Supplementary Note: Sequence changes in a nanobody directed at a Nitrospiraceae [Fe-S]-binding protein

The target was the [Fe-S]-binding protein from Nitrospiraceae, and the binder was a nanobody.

Target sequence: MDATNVETQDPVITLTDAAVKEVKRLINVQGIEEGGLRLGVKGGGCSGLSYTINFDDKIGQYDQVHEIDGVKVIIDAKSAIYLQGTQLDYQKDLMGGNFKFLNPNANKTCGCGESFSA

Starting nanobody sequence: DVQLVESGGGLVQPGGSLRLSCAASGDDIRIIVAGWYRQAPGKQRELVATIDDYDETEYADSVKGRFTISRDNAKNTVYLQMNSLRPEDTAVYYCNAFIVRRGYPNENYWGQGTLVTVSS

Here is the predicted structure of the unmutated complex.
């Protein structure tokens, strides 16, 4: 059944084409050759969780690393539990652009789904 | 291969208790972070409890004070003690664990789910 040992199950997270393009642009601007996009969550309690997005060239022992459409994505062990089934998008508005986590299959946000810090 | 197997679900009356187990099998594995999700019929899956490898826990408000997540690293097993059960706790409960396995990329795994029914 699994003779190839290939992990073809649902990925922890996906990126839209817009997100991939913007991440690649920012990686080039910041000169991050050996790192990638670190996605995570921070905070506690019911309504205290916030998504985080950082660019990072360090990969820890308990990080999960994925290649998604040419983007290296780094997720720490605790954040991975919260990020299961989310999608990262990039949306421009009149005053600029911002990354947004979309949760088509996921379960837990306490009403705060749009945040970004770098 | 790594597998997570949940057990301990069943039918229980309101006010009763159940203990769910999630056993991880596989060579040279270590659970770093685990959590329990539940999905009631017609509802989105929700995260109800998490535990990390320092035994720090987090709970959804709807279960605080009633549910306790714990782990036994020697058995590679995570538990959910559910007390004071209510009909609204009826759901399929799923285990998810971030597992480090020698020679393989770090990954999250899902169990198959165990049904908990709280009903008279």
């Amino acid at each position: 059944m699994d003779a190839t040992n290939v992990e073809t199950q649902d990925p922890v997270i996906t990126l839209t084409d817009a997100a991939v393009k913007e991440v690649k642009r920012l990686i080039n601007v910041q000169g991050i050759e050996e790192g990638g996009l670190r996605l995570g969550v921070k905070g506690g309690g019911c309504s205290g969780l916030s998504y985080t997005i950082n660019f990072d060239d360090k990969i820890g022992q308990y990080d999960q690393v994925h290649e998604i459409d040419g983007v290296k994505v780094i997720i720490d062990a605790k954040s991975a539990i919260y990020l299961q089934g989310t999608q990262l998008d990039y949306q421009k508005d009149l005053m600029g652009g911002n990354f947004k986590f979309l949760n088509p299959n996921a379960n837990k946000t306490c009403g705060c789904g749009e945040s970004f810090s770098a | 291969d790594v597998q997570l197997v949940e057990s301990g679900g069943g039918l229980v009356q309101p006010g009763g208790s159940l203990r769910l187990s999630c056993a991880a099998s596989g060579d040279d594995i270590r659970i770093i972070v685990a959590g329990w999700y539940r999905q009631a019929p017609g509802k989105q899956r929700e995260l109800v409890a998490t535990i990390d490898d320092y035994d720090e826990t987090e709970y959804a408000d709807s279960v605080k004070g009633r549910f306790t997540i714990s782990r036994d690293n020697a058995k590679n097993t995570v538990y959910l003690q559910m007390n004071s059960l209510r009909p609204e706790d009826t759901a399929v409960y799923y285990c998810n664990a971030f597992i480090v396995r020698r020679g393989y990329p770090n990954e999250n795994y899902w169990g198959q789910g165990t049904l908990v029914t709280v009903s008279s």

Every structure and every binding outcome described here was computed, and none was measured. Residues are numbered sequentially along each chain as shown, not by an antibody numbering scheme.

1. The first candidate carried T50L + E107R. Thr50, in the second CDR of the nanobody, packed on target Ile81 and Tyr82 and hydrogen-bonded to Tyr82. Glu107, in the third CDR, sat close to target Glu7, a residue of the same charge. The pair was predicted to bind better than the starting design and became the parent sequence. Leu50 kept the packing on Ile81 and Tyr82 but gave up the hydrogen bond, while the side chain of Arg107 hydrogen-bonded to the backbone of target Val65 and packed on His66. The modelled pose also shifted, and binder Glu58 gained a salt bridge with target Lys78 and a hydrogen bond to Tyr82. Relief of the like-charge contact probably helped, but the two mutations were made together and their shares cannot be separated.

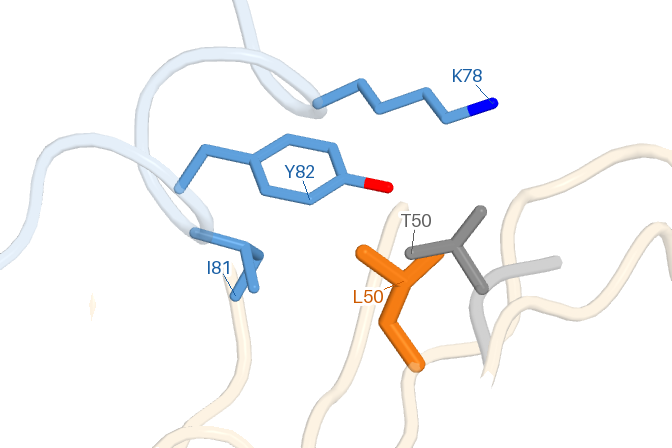
Close-up of T50L, with the old side chain in gray, the new one in orange and target residues Lys78, Ile81 and Tyr82 in blue. Only one of the repeated predictions is pictured each time, with dashes for its possible hydrogen bonds; only those that persist from model to model count as bonds in the text.

2. N106T was made in the third CDR. In the parent sequence, the side chain of Asn106 hydrogen-bonded to the backbone of target Gln61 and Asp63, and it also packed on Gln64. The calculation strongly disfavored the mutation, and the parent sequence was retained. With Thr106 the model no longer placed the nanobody on the target with confidence, so no replacement contacts can be described. A likely reason is that threonine is shorter and lacks the amide group of asparagine, making it a poor substitute in this hydrogen-bonding role.

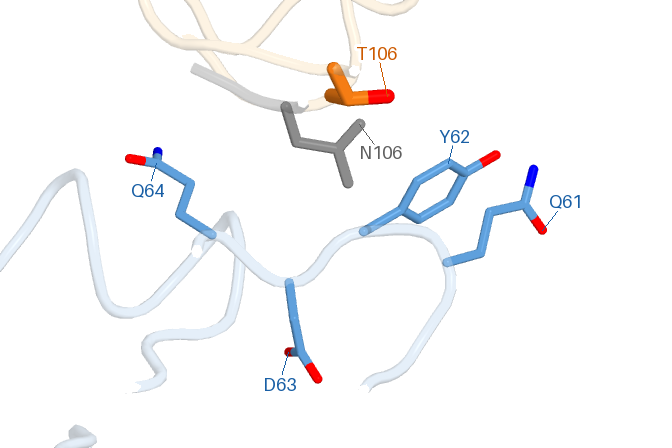
Close-up of N106T with target residues Gln61, Tyr62, Asp63 and Gln64.

3. D53S addressed a residue of the second CDR at the edge of the interface, where Asp53 made only marginal contact with target Tyr62. Predicted affinity was essentially unchanged, and the parent sequence stayed in place. Ser53 made no lasting contact with the target. The result is consistent with an aspartate that had contributed little.

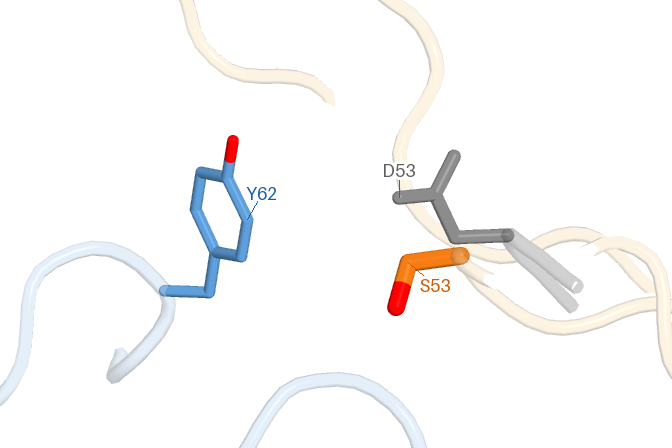
Close-up of D53S with target residue Tyr62.

4. R107I returned to the third CDR, replacing the arginine whose side chain hydrogen-bonded to the backbone of target Val65 and packed on His66. This candidate came out far behind in the prediction and was not carried forward. No reliable placement of the complex was obtained with Ile107. Isoleucine cannot form a side-chain hydrogen bond, which probably accounts for at least part of the loss.

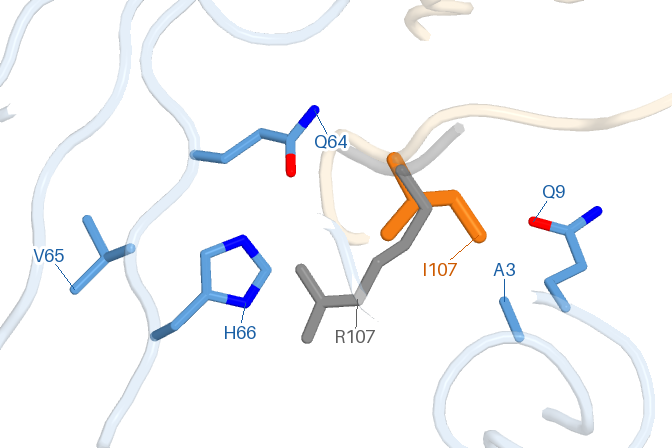
Close-up of R107I with target residues Ala3, Gln9, Gln64, Val65 and His66.

5. V33W + N108D joined a mutation in the first CDR to one in the third. Val33 packed on target Ala77, Lys78 and Ile81, an arrangement centered on one helix, and Asn108 hydrogen-bonded to target Gln64. Together the mutations were predicted to weaken binding severely, so the parent sequence was kept. Neither new residue could be assigned dependable contacts. Tryptophan is much larger than valine and may not have fitted against the helix, but the pair alone does not show which mutation did the damage.

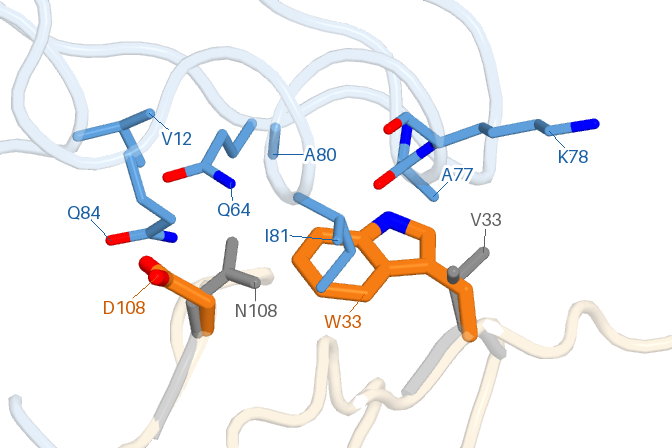
Close-up of V33W + N108D, laid onto the pose of the earlier design, with target residues Val12, Gln64, Ala77, Lys78, Ala80, Ile81 and Gln84.

6. D53Q revisited the second-CDR position at which aspartate had only grazed target Tyr62. Predicted affinity rose, and the candidate became the new parent sequence. Gln53 itself formed no persistent contact with the target; the recorded gain lay nearby, where binder Leu50 now also packed on target Lys78. The contacts do not explain the improvement well. Removal of the negative charge is not a sufficient account, since D53S removed it too without a clear benefit.

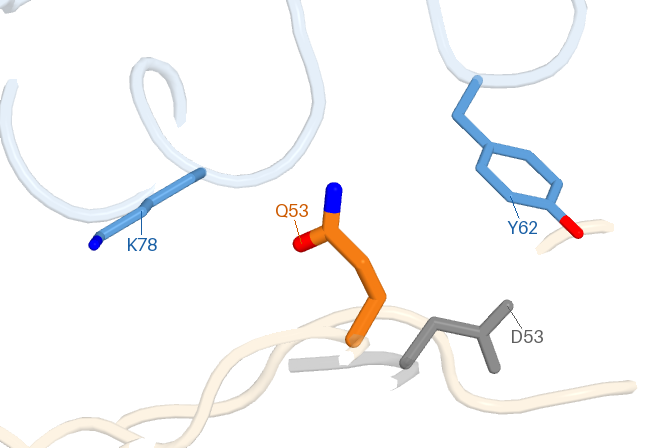
Close-up of D53Q with target residues Tyr62 and Lys78.

7. I32M exchanged one hydrophobic residue for another in the first CDR, where Ile32 packed on target Tyr62. The candidate was predicted to bind far worse, leaving the parent sequence as it was. The model gave no trustworthy position for Met32 against the target. Because both side chains are hydrophobic, the difference more likely lies in shape: isoleucine is branched and compact, whereas methionine is longer and more flexible.

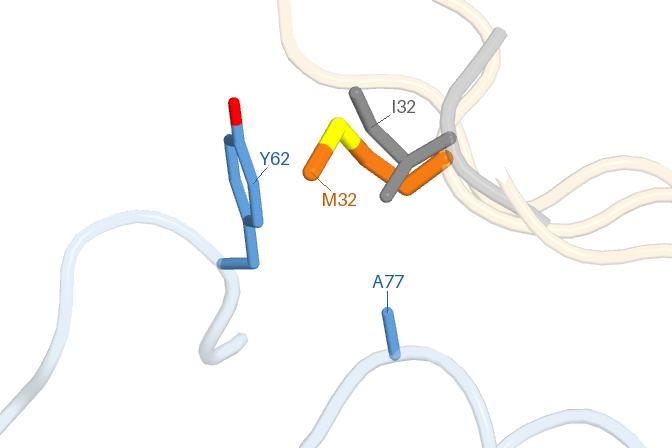
Close-up of I32M, laid onto the pose of the earlier design, with target residues Tyr62 and Ala77.

8. E58L removed a charged residue from the second CDR. Glu58 formed a salt bridge with target Lys78 and a hydrogen bond to Tyr82. The calculation disfavored the change by a large margin, and Glu58 was kept. Leu58 had only slight contact with target Leu49 and Tyr82. Leucine can form neither a salt bridge nor a side-chain hydrogen bond, and loss of the charge pairing with Lys78 is the probable cause.

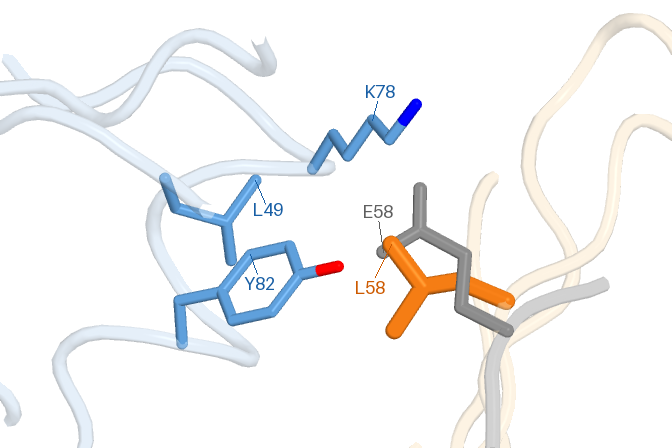
Close-up of E58L with target residues Leu49, Lys78 and Tyr82.

9. G35N placed a side chain where the first CDR had none. Gly35 lay near target Ile81 with minimal contact. Binding was predicted to be much weaker, and the mutation was dropped. Asn35 did pack on Ile81, but binder Tyr37 lost its packing on target Gln84 and Phe98 lost its packing on Asp63. The added bulk may have disturbed these neighbors, at a cost greater than the value of the new contact.

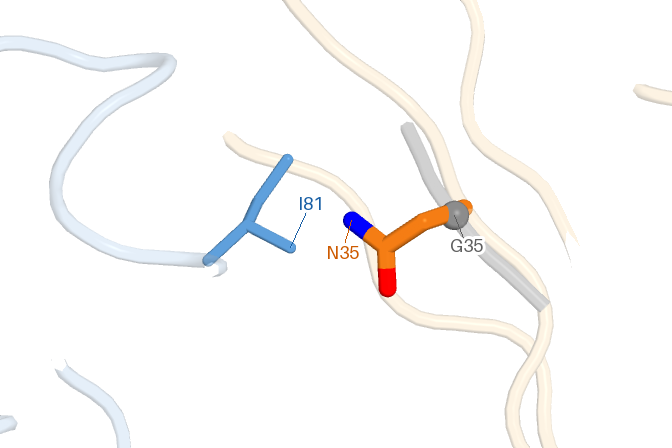
Close-up of G35N, with the old binder laid onto the new pose, and target residue Ile81.

10. A34P + D52T changed the first and second CDRs together. Ala34 made little contact with target Ile81, while Asp52 packed on target Lys78 and formed a salt bridge with it. The candidate fell far behind the parent sequence in the prediction and was set aside. Neither Pro34 nor Thr52 had a reliable modelled position at the interface. Threonine is uncharged and cannot pair with the lysine, which may have contributed, but proline can also restrict a loop, and the combination leaves the two effects unresolved.

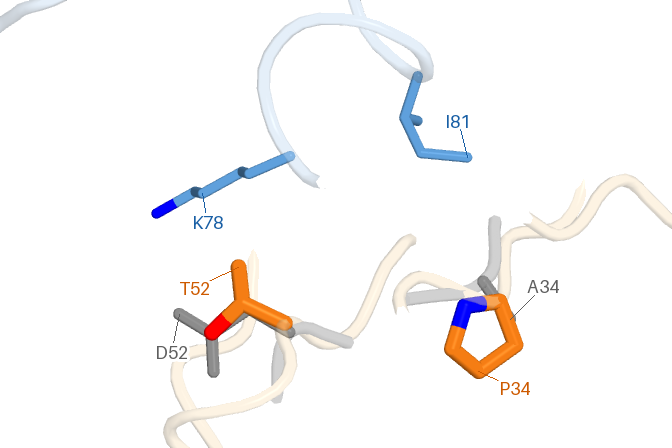
Close-up of A34P + D52T, laid onto the pose of the earlier design, with target residues Lys78 and Ile81.

11. R107N tested a shorter polar residue in place of the arginine that reached the backbone of target Val65 and packed on His66. Predicted affinity fell, plainly but less drastically than with R107I, and Arg107 remained. Asn107 kept only faint contact with target Gln64 and His66, although binder Asn106 gained packing on Asp63. Asparagine is polar but much shorter than arginine, so reach as well as polarity appears to matter here.

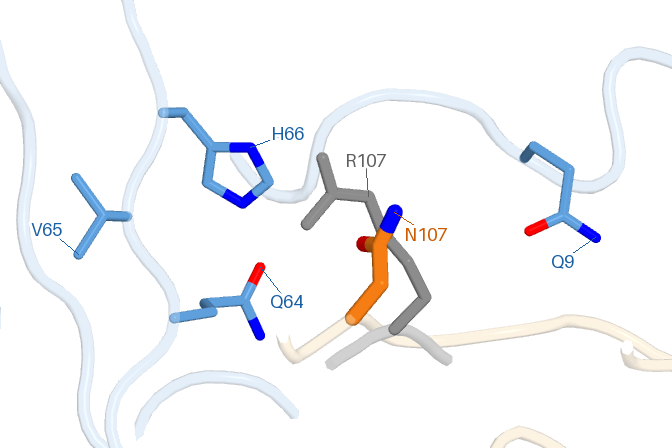
Close-up of R107N with target residues Gln9, Gln64, Val65 and His66.

12. D52Y changed Asp52 alone, again replacing the residue that packed on and formed a salt bridge with target Lys78. It was predicted to weaken binding greatly, and the parent sequence was unchanged. Tyr52 could not be placed with confidence. The likely reasons are the lost negative charge opposite Lys78 and the much larger aromatic ring, which this single candidate cannot tell apart.

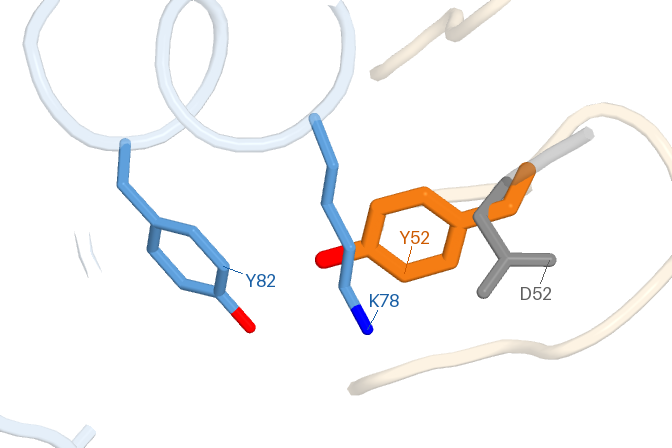
Close-up of D52Y, laid onto the pose of the earlier design, with target residues Lys78 and Tyr82.

13. V33E put a negative charge at the first-CDR position where Val33 packed on target Ala77, Lys78 and Ile81. The candidate was strongly disfavored by the calculation and was not adopted. No confident arrangement emerged for Glu33, despite the presence of Lys78 nearby. A charged side chain was probably a poor match for the hydrophobic surfaces of Ala77 and Ile81.

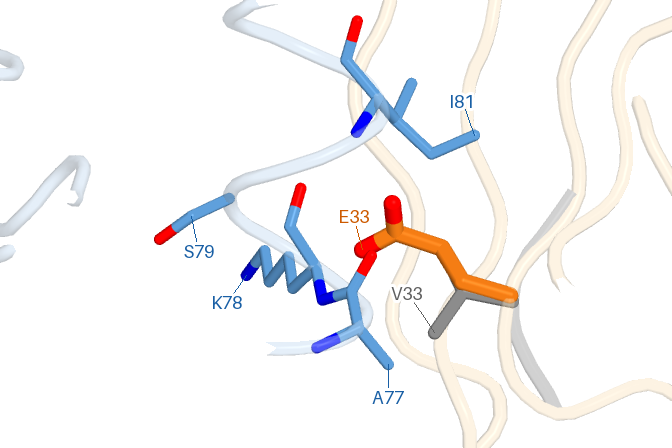
Close-up of V33E, laid onto the pose of the earlier design, with target residues Ala77, Lys78, Ser79 and Ile81.

14. A34L + V100I enlarged two hydrophobic residues, in the first and third CDRs respectively. Ala34 touched target Ile81 only lightly, and Val100 packed on Tyr62. The prediction showed no meaningful change, and the parent sequence was retained. Leu34 still made only light contact with Ile81, Ile100 still packed on Tyr62, and binder Leu50 lost its packing on Lys78. The largely preserved contacts fit the neutral result, although opposing effects of the two mutations cannot be excluded.

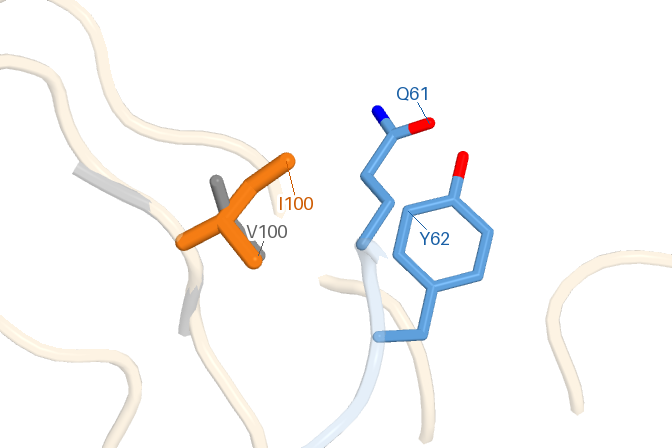
Close-up of V100I with target residues Gln61 and Tyr62.

15. N108V replaced a polar residue of the third CDR that packed on target Val12 and hydrogen-bonded to Gln64. The candidate was predicted to bind about as well as the parent sequence, which therefore stood. Val108 packed instead on target Ala80, Ile81 and Gln84. Elsewhere, binder Ile32 and Phe98 gained packing on Ala77 and Ala80, while Tyr37, Leu47 and Asn106 each lost a packing contact. Hydrophobic packing seems to have compensated for the lost hydrogen bond.

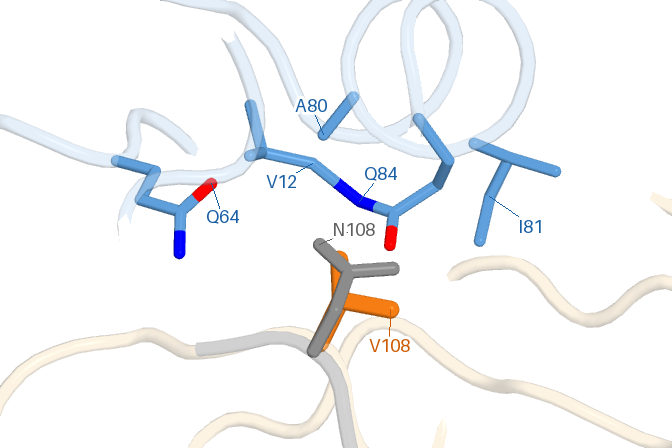
Close-up of N108V with target residues Val12, Gln64, Ala80, Ile81 and Gln84.

16. V33A trimmed the first-CDR side chain that packed on target Ala77, Lys78 and Ile81. The mutation was predicted to strengthen binding and was accepted into the parent sequence. Ala33 packed only on Ala77, but binder Ile32 gained packing on Ala77, Gln53 on Tyr62 and Phe98 on Ala80. Asp52 lost its salt bridge with Lys78 while still packing on it. The smaller side chain may have let neighboring residues settle more closely against the target.

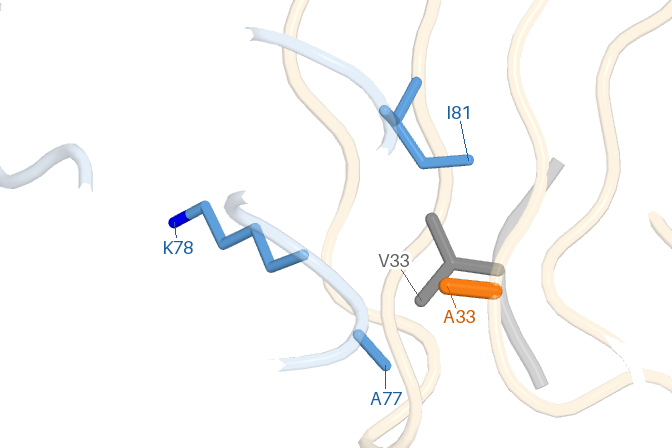
Close-up of V33A with target residues Ala77, Lys78 and Ile81.

The best design overall was the one carrying T50L + E107R + D53Q + V33A, predicted to bind far better than the starting nanobody, with a confidently modelled interface.

Final nanobody sequence: DVQLVESGGGLVQPGGSLRLSCAASGDDIRIIAAGWYRQAPGKQRELVALIDQYDETEYADSVKGRFTISRDNAKNTVYLQMNSLRPEDTAVYYCNAFIVRRGYPNRNYWGQGTLVTVSS

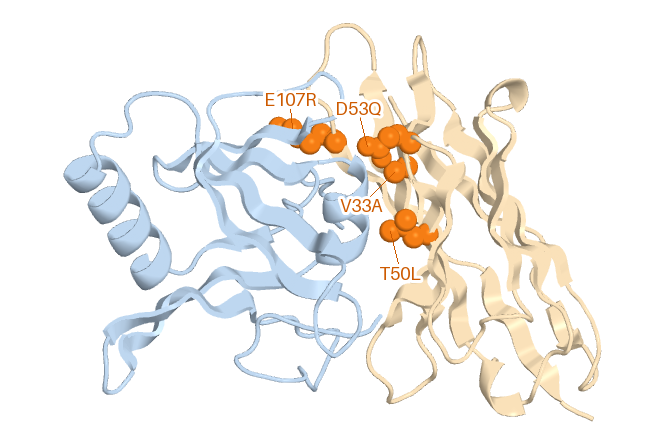
The whole final complex, with the target in pale blue, the binder in pale orange and the side chains that differ from the start as orange spheres.

What the predictions favored for this target was a closely fitted hydrophobic center with polar and charged contacts around it. Against the helix containing Ala77, Lys78 and Ile81, binder position 33 favored a small, nonpolar residue: alanine surpassed valine, glutamate was strongly disfavored, and tryptophan failed in a pair. Position 32 favored isoleucine over methionine against Tyr62, and position 35 favored glycine over asparagine.

Target Lys78 called for negative charge nearby. Glu58 was the clearest case, as leucine there was heavily disfavored. Asp52 was also preferred to tyrosine, and to threonine in a paired test, though its salt bridge was absent from the final model and its role is less certain.

Along the strand from Gln64 to His66 and the loop before it, Asn106 suited the exposed backbone of Gln61 and Asp63, and threonine did not replace it. Position 107 favored a long, positively charged side chain; asparagine and isoleucine both fell short of arginine. Position 108 accepted asparagine or valine, while aspartate was tried only beside the tryptophan at position 33. Glutamine was preferred at position 53 for reasons the contacts leave unclear. Leu50 packed well on Ile81 and Tyr82 in the final model, but its own contribution was never isolated.

The changes to avoid, on these predictions, are bulk or charge at position 33, added bulk at position 35, loss of the acidic residue at position 58, and short or hydrophobic replacements for Arg107.